Client: My target is a four helix bundle protein from Chloroflexota, possibly just one domain of it, with this sequence: MEYIDQVYELNKKMPTIEKINLSSQLVRAATSIALNIAEGSTGQSNKEQARFLSLAVRSYIKTVACLDLIERRGYISITDMSCLRKIGRDLFYKITKFRKALRD

The starting design is a 79-residue minibinder: MKDKKKEKLKKELKKLQKEFLKEILKVAKEILKELKEEEKELKSSGKYDDKVEDELKFVKKERKEMGKLIKILEKLLKE

The predicted pose of the binder on its target:
Amino acid sequence: MEYIDQVYELNKKMPTIEKINLSSQLVRAATSIALNIAEGSTGQSNKEQARFLSLAVRSYIKTVACLDLIERRGYISITDMSCLRKIGRDLFYKITKFRKALRD
Amino acid sequence: MKDKKKEKLKKELKKLQKEFLKEILKVAKEILKELKEEEKELKSSGKYDDKVEDELKFVKKERKEMGKLIKILEKLLKE
């Protein structure tokens, strides 16, 4: 998944001890997005798949919160994040659209 | 010249991110509402088997975690 790959590339640019903690949270949350999407697609009912997509949405939101904290701390600039953020927005819209279709 | 273009781009990106945070917050609140409804339904079922208890524990954790994220998102929006 391209979003997770870009999170890993961004993580390489972070400095210092706070990088270790915040970077670890970001990577775990990004990985959880992919794992939840994958588990939801393994022959689950619509209800169960929608639940895994809700978990994916929460994991995605964690990545957004982490990225905003990284930006506010000045570790990575808003312009350097812009490509990653666009890819992330596209992912979010796809997940939420699919989730809504399963729960209507 | 380049500095002016960079500052204009930064302002546009901040505006875009703020608008996107509002969209994220809306979806997060919808999910929170759904989790609260699921929790209420599980509690009102009257069943005390292990499956219902595990499901309730899961839904409570999800509700609490989403609530924490909503507070963070609201704080980010006020900045």

How does it sit?

Consultant: It lays two helices against the target. The first carries L13, F20, I24, V27 and I31 along a surface that includes target I78, F92 and V57. The second faces target R51, R58 and I61. All structures and effects here are computed, coming from a model's assessment of the predicted interface rather than from measurement.

Client: The first trial is Q17Y/E65L. Binder Q17 rests against target R85, and E65 against target R58.

Consultant: Predicted affinity falls sharply. Y17 reaches target V64 and hydrogen-bonds to D68, but binder K14 loses target I78. L65 still touches R58, without a charge to complement it. The contacts don't explain so large a drop.

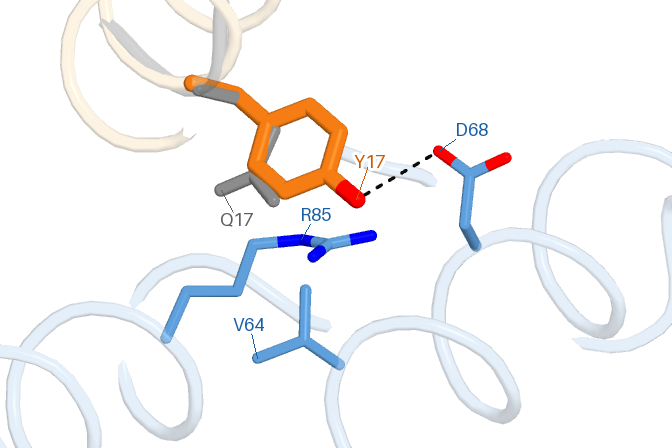
Q17Y beside target V64, D68 and R85, with the old side chain gray, the new one orange and target residues blue. Dashes in these pictures mark polar contacts in a single prediction; the description keeps to bonds found in a majority of the models.

Client: What about K10R/F58L? K10 lies against target I78 and T79, and F58 against target R51 and L55.

Consultant: Predicted affinity falls. R10 keeps only I78, L58 finds no stable partner, and binder E62 loses its salt bridge to target R58. Leucine may be too short to replace the ring.

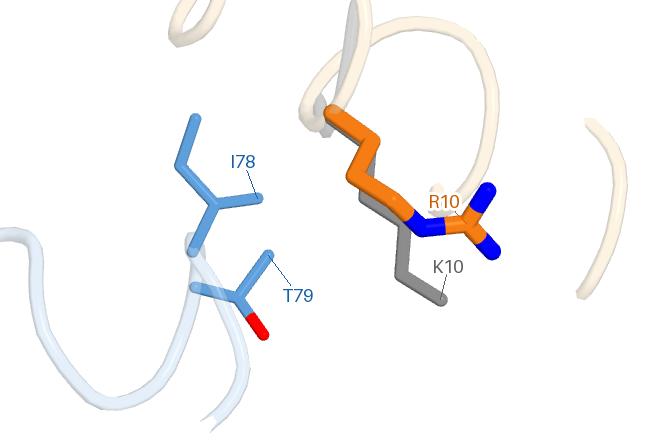
K10R with target I78 and T79.

Client: And E65D/E79Y? E65 touches target R58, and E79, at the binder's tip, forms a salt bridge with target R72.

Consultant: The pair lowers predicted affinity. D65 gains a salt bridge to R58, while Y79 merely leans on R72. Losing the terminal charge pair may outweigh the gain.

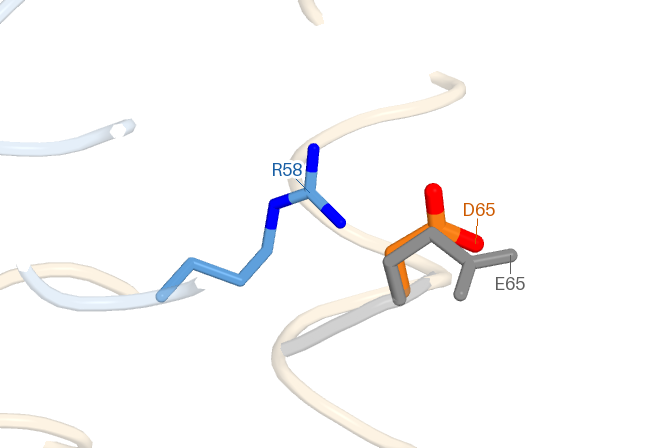
E65D with target R58.

Client: Next is E34L/L73F. E34 pairs with target R99 and R103, and L73 touches target I61.

Consultant: Predicted affinity falls steeply, and the binder docks differently, with L34 on target K19 and I20, and F73 on target V27 and T31. Leucine cannot pair with the arginines, which may remove an anchor for the original placement.

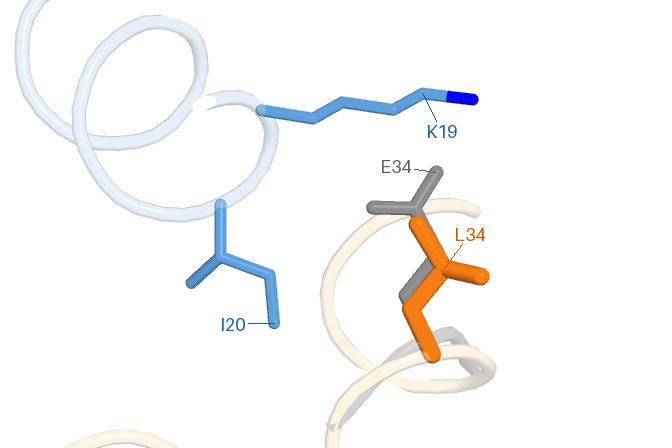
E34L near target K19 and I20, with the old binder laid onto the new pose.

Client: How about F20V/L73F? F20 sits among target Y60, R89, F92 and Y93, while L73 meets target I61.

Consultant: There is a large fall in predicted affinity. F73 adds target V64 and A65, but V20 reaches only R89, and binder E23 loses target Y93. Valine probably leaves the aromatic pocket underfilled.

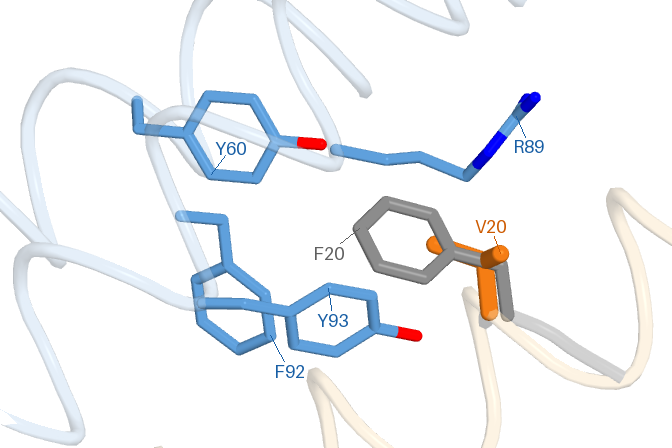
F20V with target Y60, R89, F92 and Y93.

Client: Then L13R/E34D? L13 covers target I78, T79 and S82, and E34 bridges target R99 and R103.

Consultant: Predicted affinity falls. D34 keeps both salt bridges. R13 hydrogen-bonds to S82, but it and binder L9 and K10 all lose T79. Arginine seems a poor fit for this partly nonpolar patch.

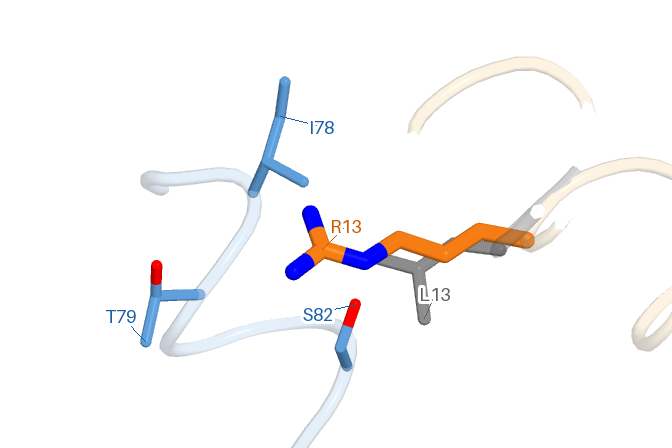
L13R with target I78, T79 and S82.

Client: What happens with F20H/L21V? F20 occupies the pocket by target Y60 and F92, and L21 only grazes target V64 and D68.

Consultant: Predicted affinity rises, making this the new baseline. H20 still meets target R89, F92 and Y93 and hydrogen-bonds to Y60, while V21 has no lasting contact. Histidine plausibly supplies both a flat ring and a partner for the tyrosine hydroxyl, though neither mutation is tried alone.

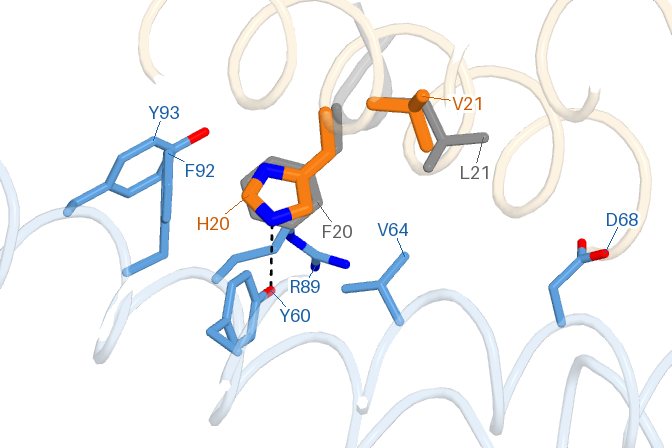
F20H/L21V with target Y60, V64, D68, R89, F92 and Y93.

Client: From there, E38K/F58Y? E38 forms a salt bridge with target R51, which F58 also touches.

Consultant: Predicted affinity holds about level, so the baseline stays. K38 disengages, and Y58 keeps a ring against R51. That salt bridge looks dispensable here.

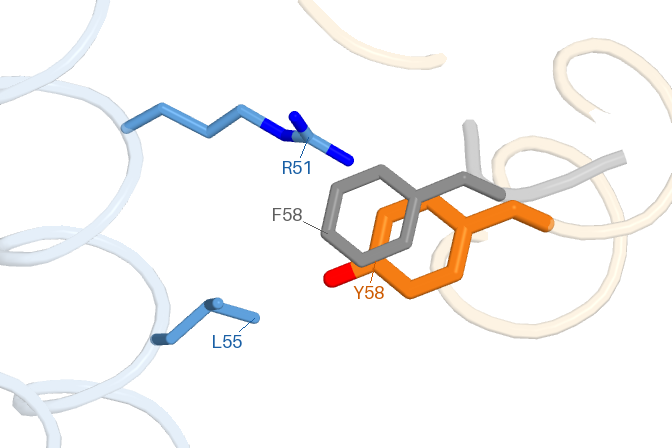
F58Y with target R51 and L55.

Client: And E62Q/E65Q? E62 contacts target L55, and E65 brushes target R58.

Consultant: Predicted affinity barely moves. Q62 keeps L55, and both glutamines hydrogen-bond to R58, so neutral polar groups apparently serve as well.

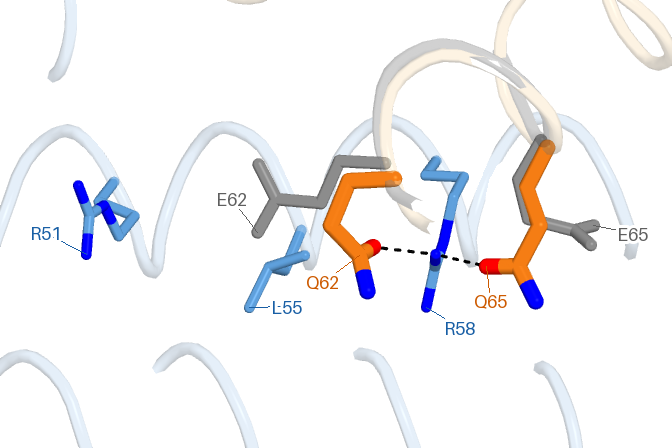
E62Q/E65Q with target R51, L55 and R58.

Client: What of E23Q/E34Q? E23 hydrogen-bonds to target Y93, and E34 pairs with target R99 and R103.

Consultant: Predicted affinity is essentially unchanged. Q23 loses its hydrogen bond, but Q34 hydrogen-bonds to both arginines. Position 34 seems to need a polar partner for them, charged or not.

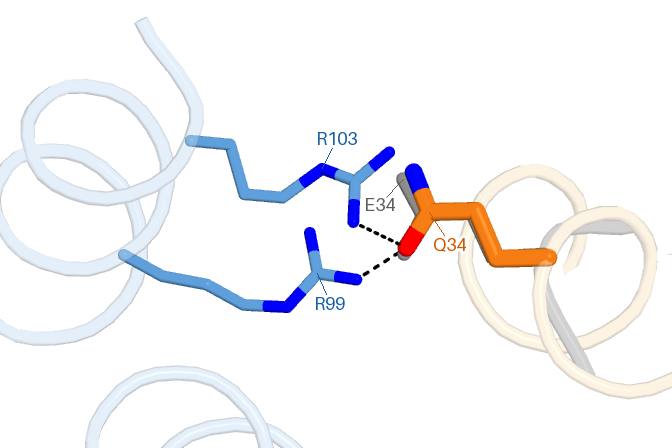
E34Q with target R99 and R103.

Client: Now Q17N/L73F. Q17 touches target R85, and L73 target I61.

Consultant: This leaves predicted affinity about the same. N17 keeps R85 and F73 adds target V64 and A65, while binder L16 and E79 lose packing contacts. F73 appears tolerable, which points toward E34L and F20V in the earlier drops, although the baseline differs.

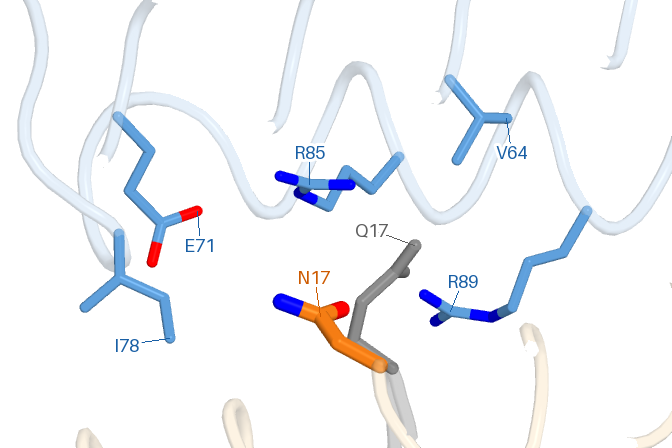
Q17N with target V64, E71, I78, R85 and R89.

Client: How does E38M/E62D fare? E38 pairs with target R51, and E62 lies on target L55.

Consultant: Predicted affinity stays put. M38 rests on R51, and D62 bridges target R51 and R58, but binder E55 and F58 lose R51. The arginine seems simply to trade partners.

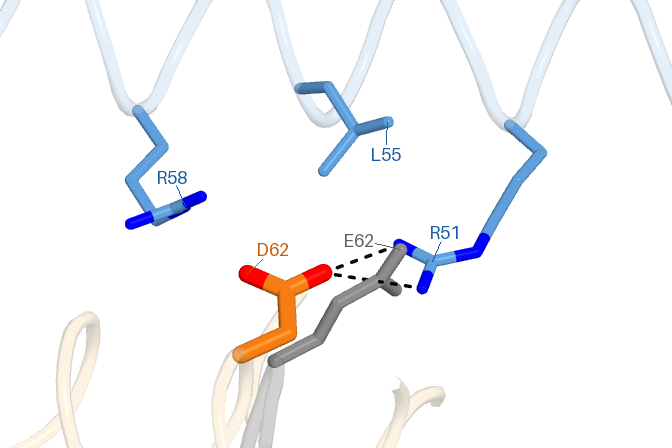
E62D with target R51, L55 and R58.

Client: And E30D/E34D? E30 hardly reaches target R99, while E34 bridges target R99 and R103.

Consultant: There is no real change in predicted affinity. Both aspartates pair with both arginines, while binder F58 and E79 lose packing contacts. A second acid may add little. The tolerance of D34 also implicates L13R in the earlier fall.

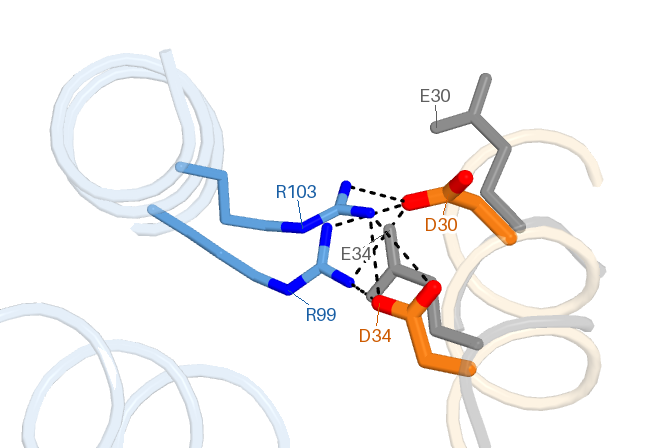
E30D/E34D with target R99 and R103.

Client: What about L13M/E62W? L13 contacts target I78, T79 and S82, and E62 target L55.

Consultant: Predicted affinity remains similar. M13 keeps I78 and S82, and W62 spreads over target R51, S54, L55 and R58, while binder E23 loses target Y93. Methionine probably preserves enough nonpolar contact, and the larger ring brings no net benefit.

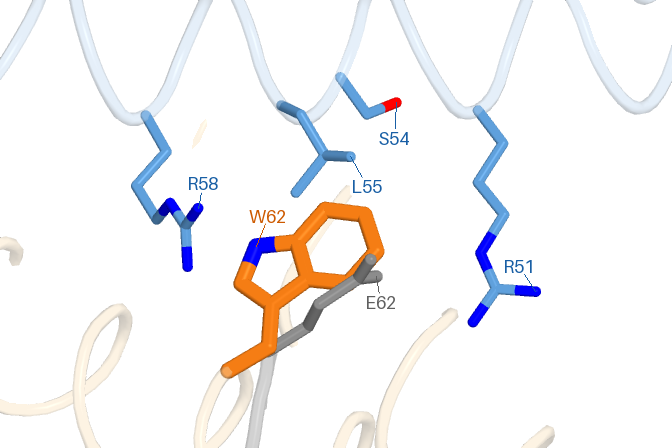
E62W with target R51, S54, L55 and R58.

Client: Next, I31A/E65Y. I31 nestles against target S54, V57 and R99, and E65 skims target R58.

Consultant: Predicted affinity falls heavily. A31 touches R58 instead, Y65 meets target K62, and binder V27 loses target T96 as contacts shift along both helices. Alanine likely leaves too little bulk to seat the helix, though Y65 may contribute.

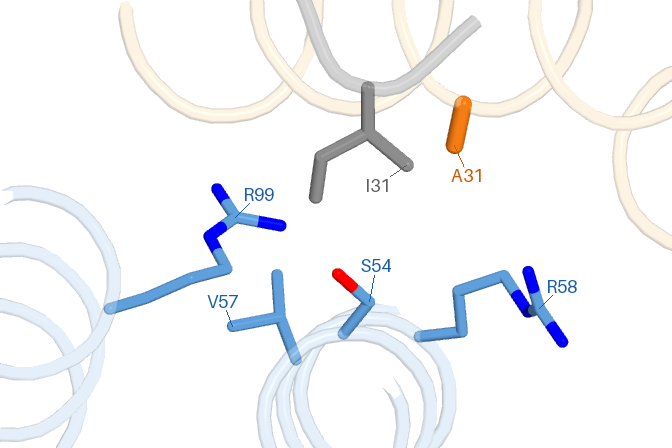
I31A with target S54, V57, R58 and R99.

Client: And I31T/E55R? I31 packs against target S54, V57 and R99, and E55 pairs with target R51.

Consultant: The fall in predicted affinity is large. T31 hydrogen-bonds to R99 but gives up the packing, and R55 puts a positive charge beside R51. Both could hurt, and both substitutions at 31 suggest a need for nonpolar bulk.

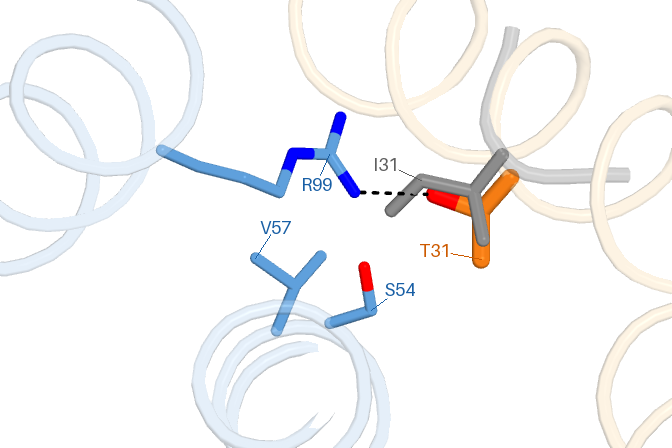
I31T with target S54, V57 and R99.

Client: What does L69D/E79Q do? L69 touches target R58, I61 and K62, and E79 pairs with target R72.

Consultant: Predicted affinity rises, and this becomes the baseline. D69 forms a salt bridge with R58 while retaining I61, and Q79 hydrogen-bonds to R72, which tyrosine did not. Binder E65 also gains a salt bridge to R58, and E38 one to target K47. An acid probably suits these basic neighbours better than leucine, but the credit cannot be divided.

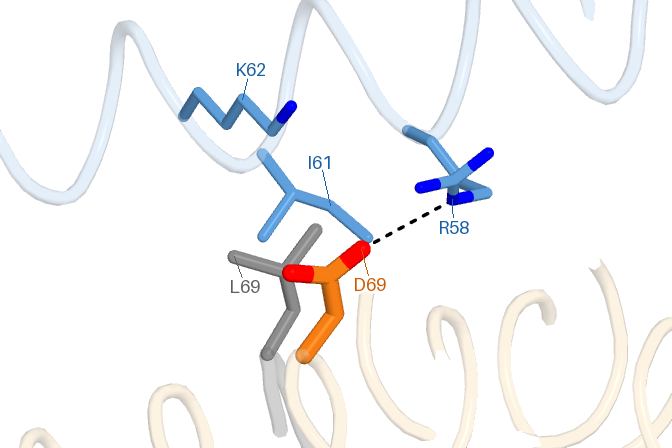
L69D with target R58, I61 and K62.

Client: Which design is best overall?

Consultant: The one carrying F20H/L21V/L69D/E79Q, with a confidently modelled interface and predicted affinity far above the start: MKDKKKEKLKKELKKLQKEHVKEILKVAKEILKELKEEEKELKSSGKYDDKVEDELKFVKKERKEMGKDIKILEKLLKQ

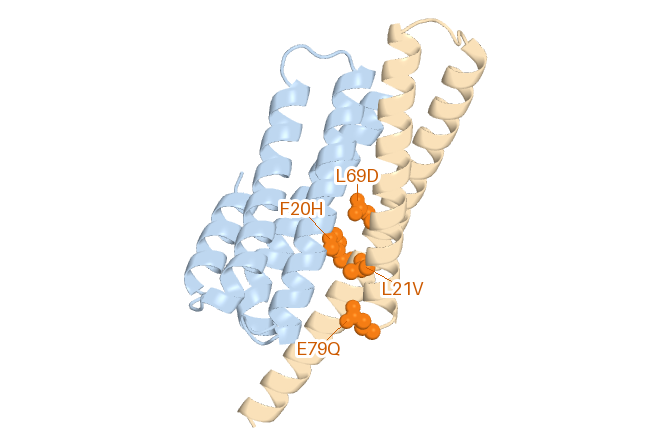
The final complex, with the target pale blue, the binder pale orange and side chains that differ from the start as orange spheres.

Client: So what does this target want from a binder?

Consultant: The predictions, all from paired mutations, favor a well-packed first helix with polar partners for the surrounding arginines. Keep leucine or methionine at binder position 13 for target I78, and isoleucine at 31 for target V57. Position 20 suits a ring, preferably histidine, which can hydrogen-bond to target Y60.

They also favor an acid or glutamine at 34 for target R99 and R103, aspartate at 69 for target R58, a ring at 58, and glutamine or glutamate at 79 for target R72. Positions 38 and 62 are permissive.

Avoid shrinking 20 or 31, arginine at 13 or 55, and leucine at 34. Treat leucine or tyrosine at 65 and tyrosine at 17 with caution. Extra contacts alone do not reliably raise predicted affinity.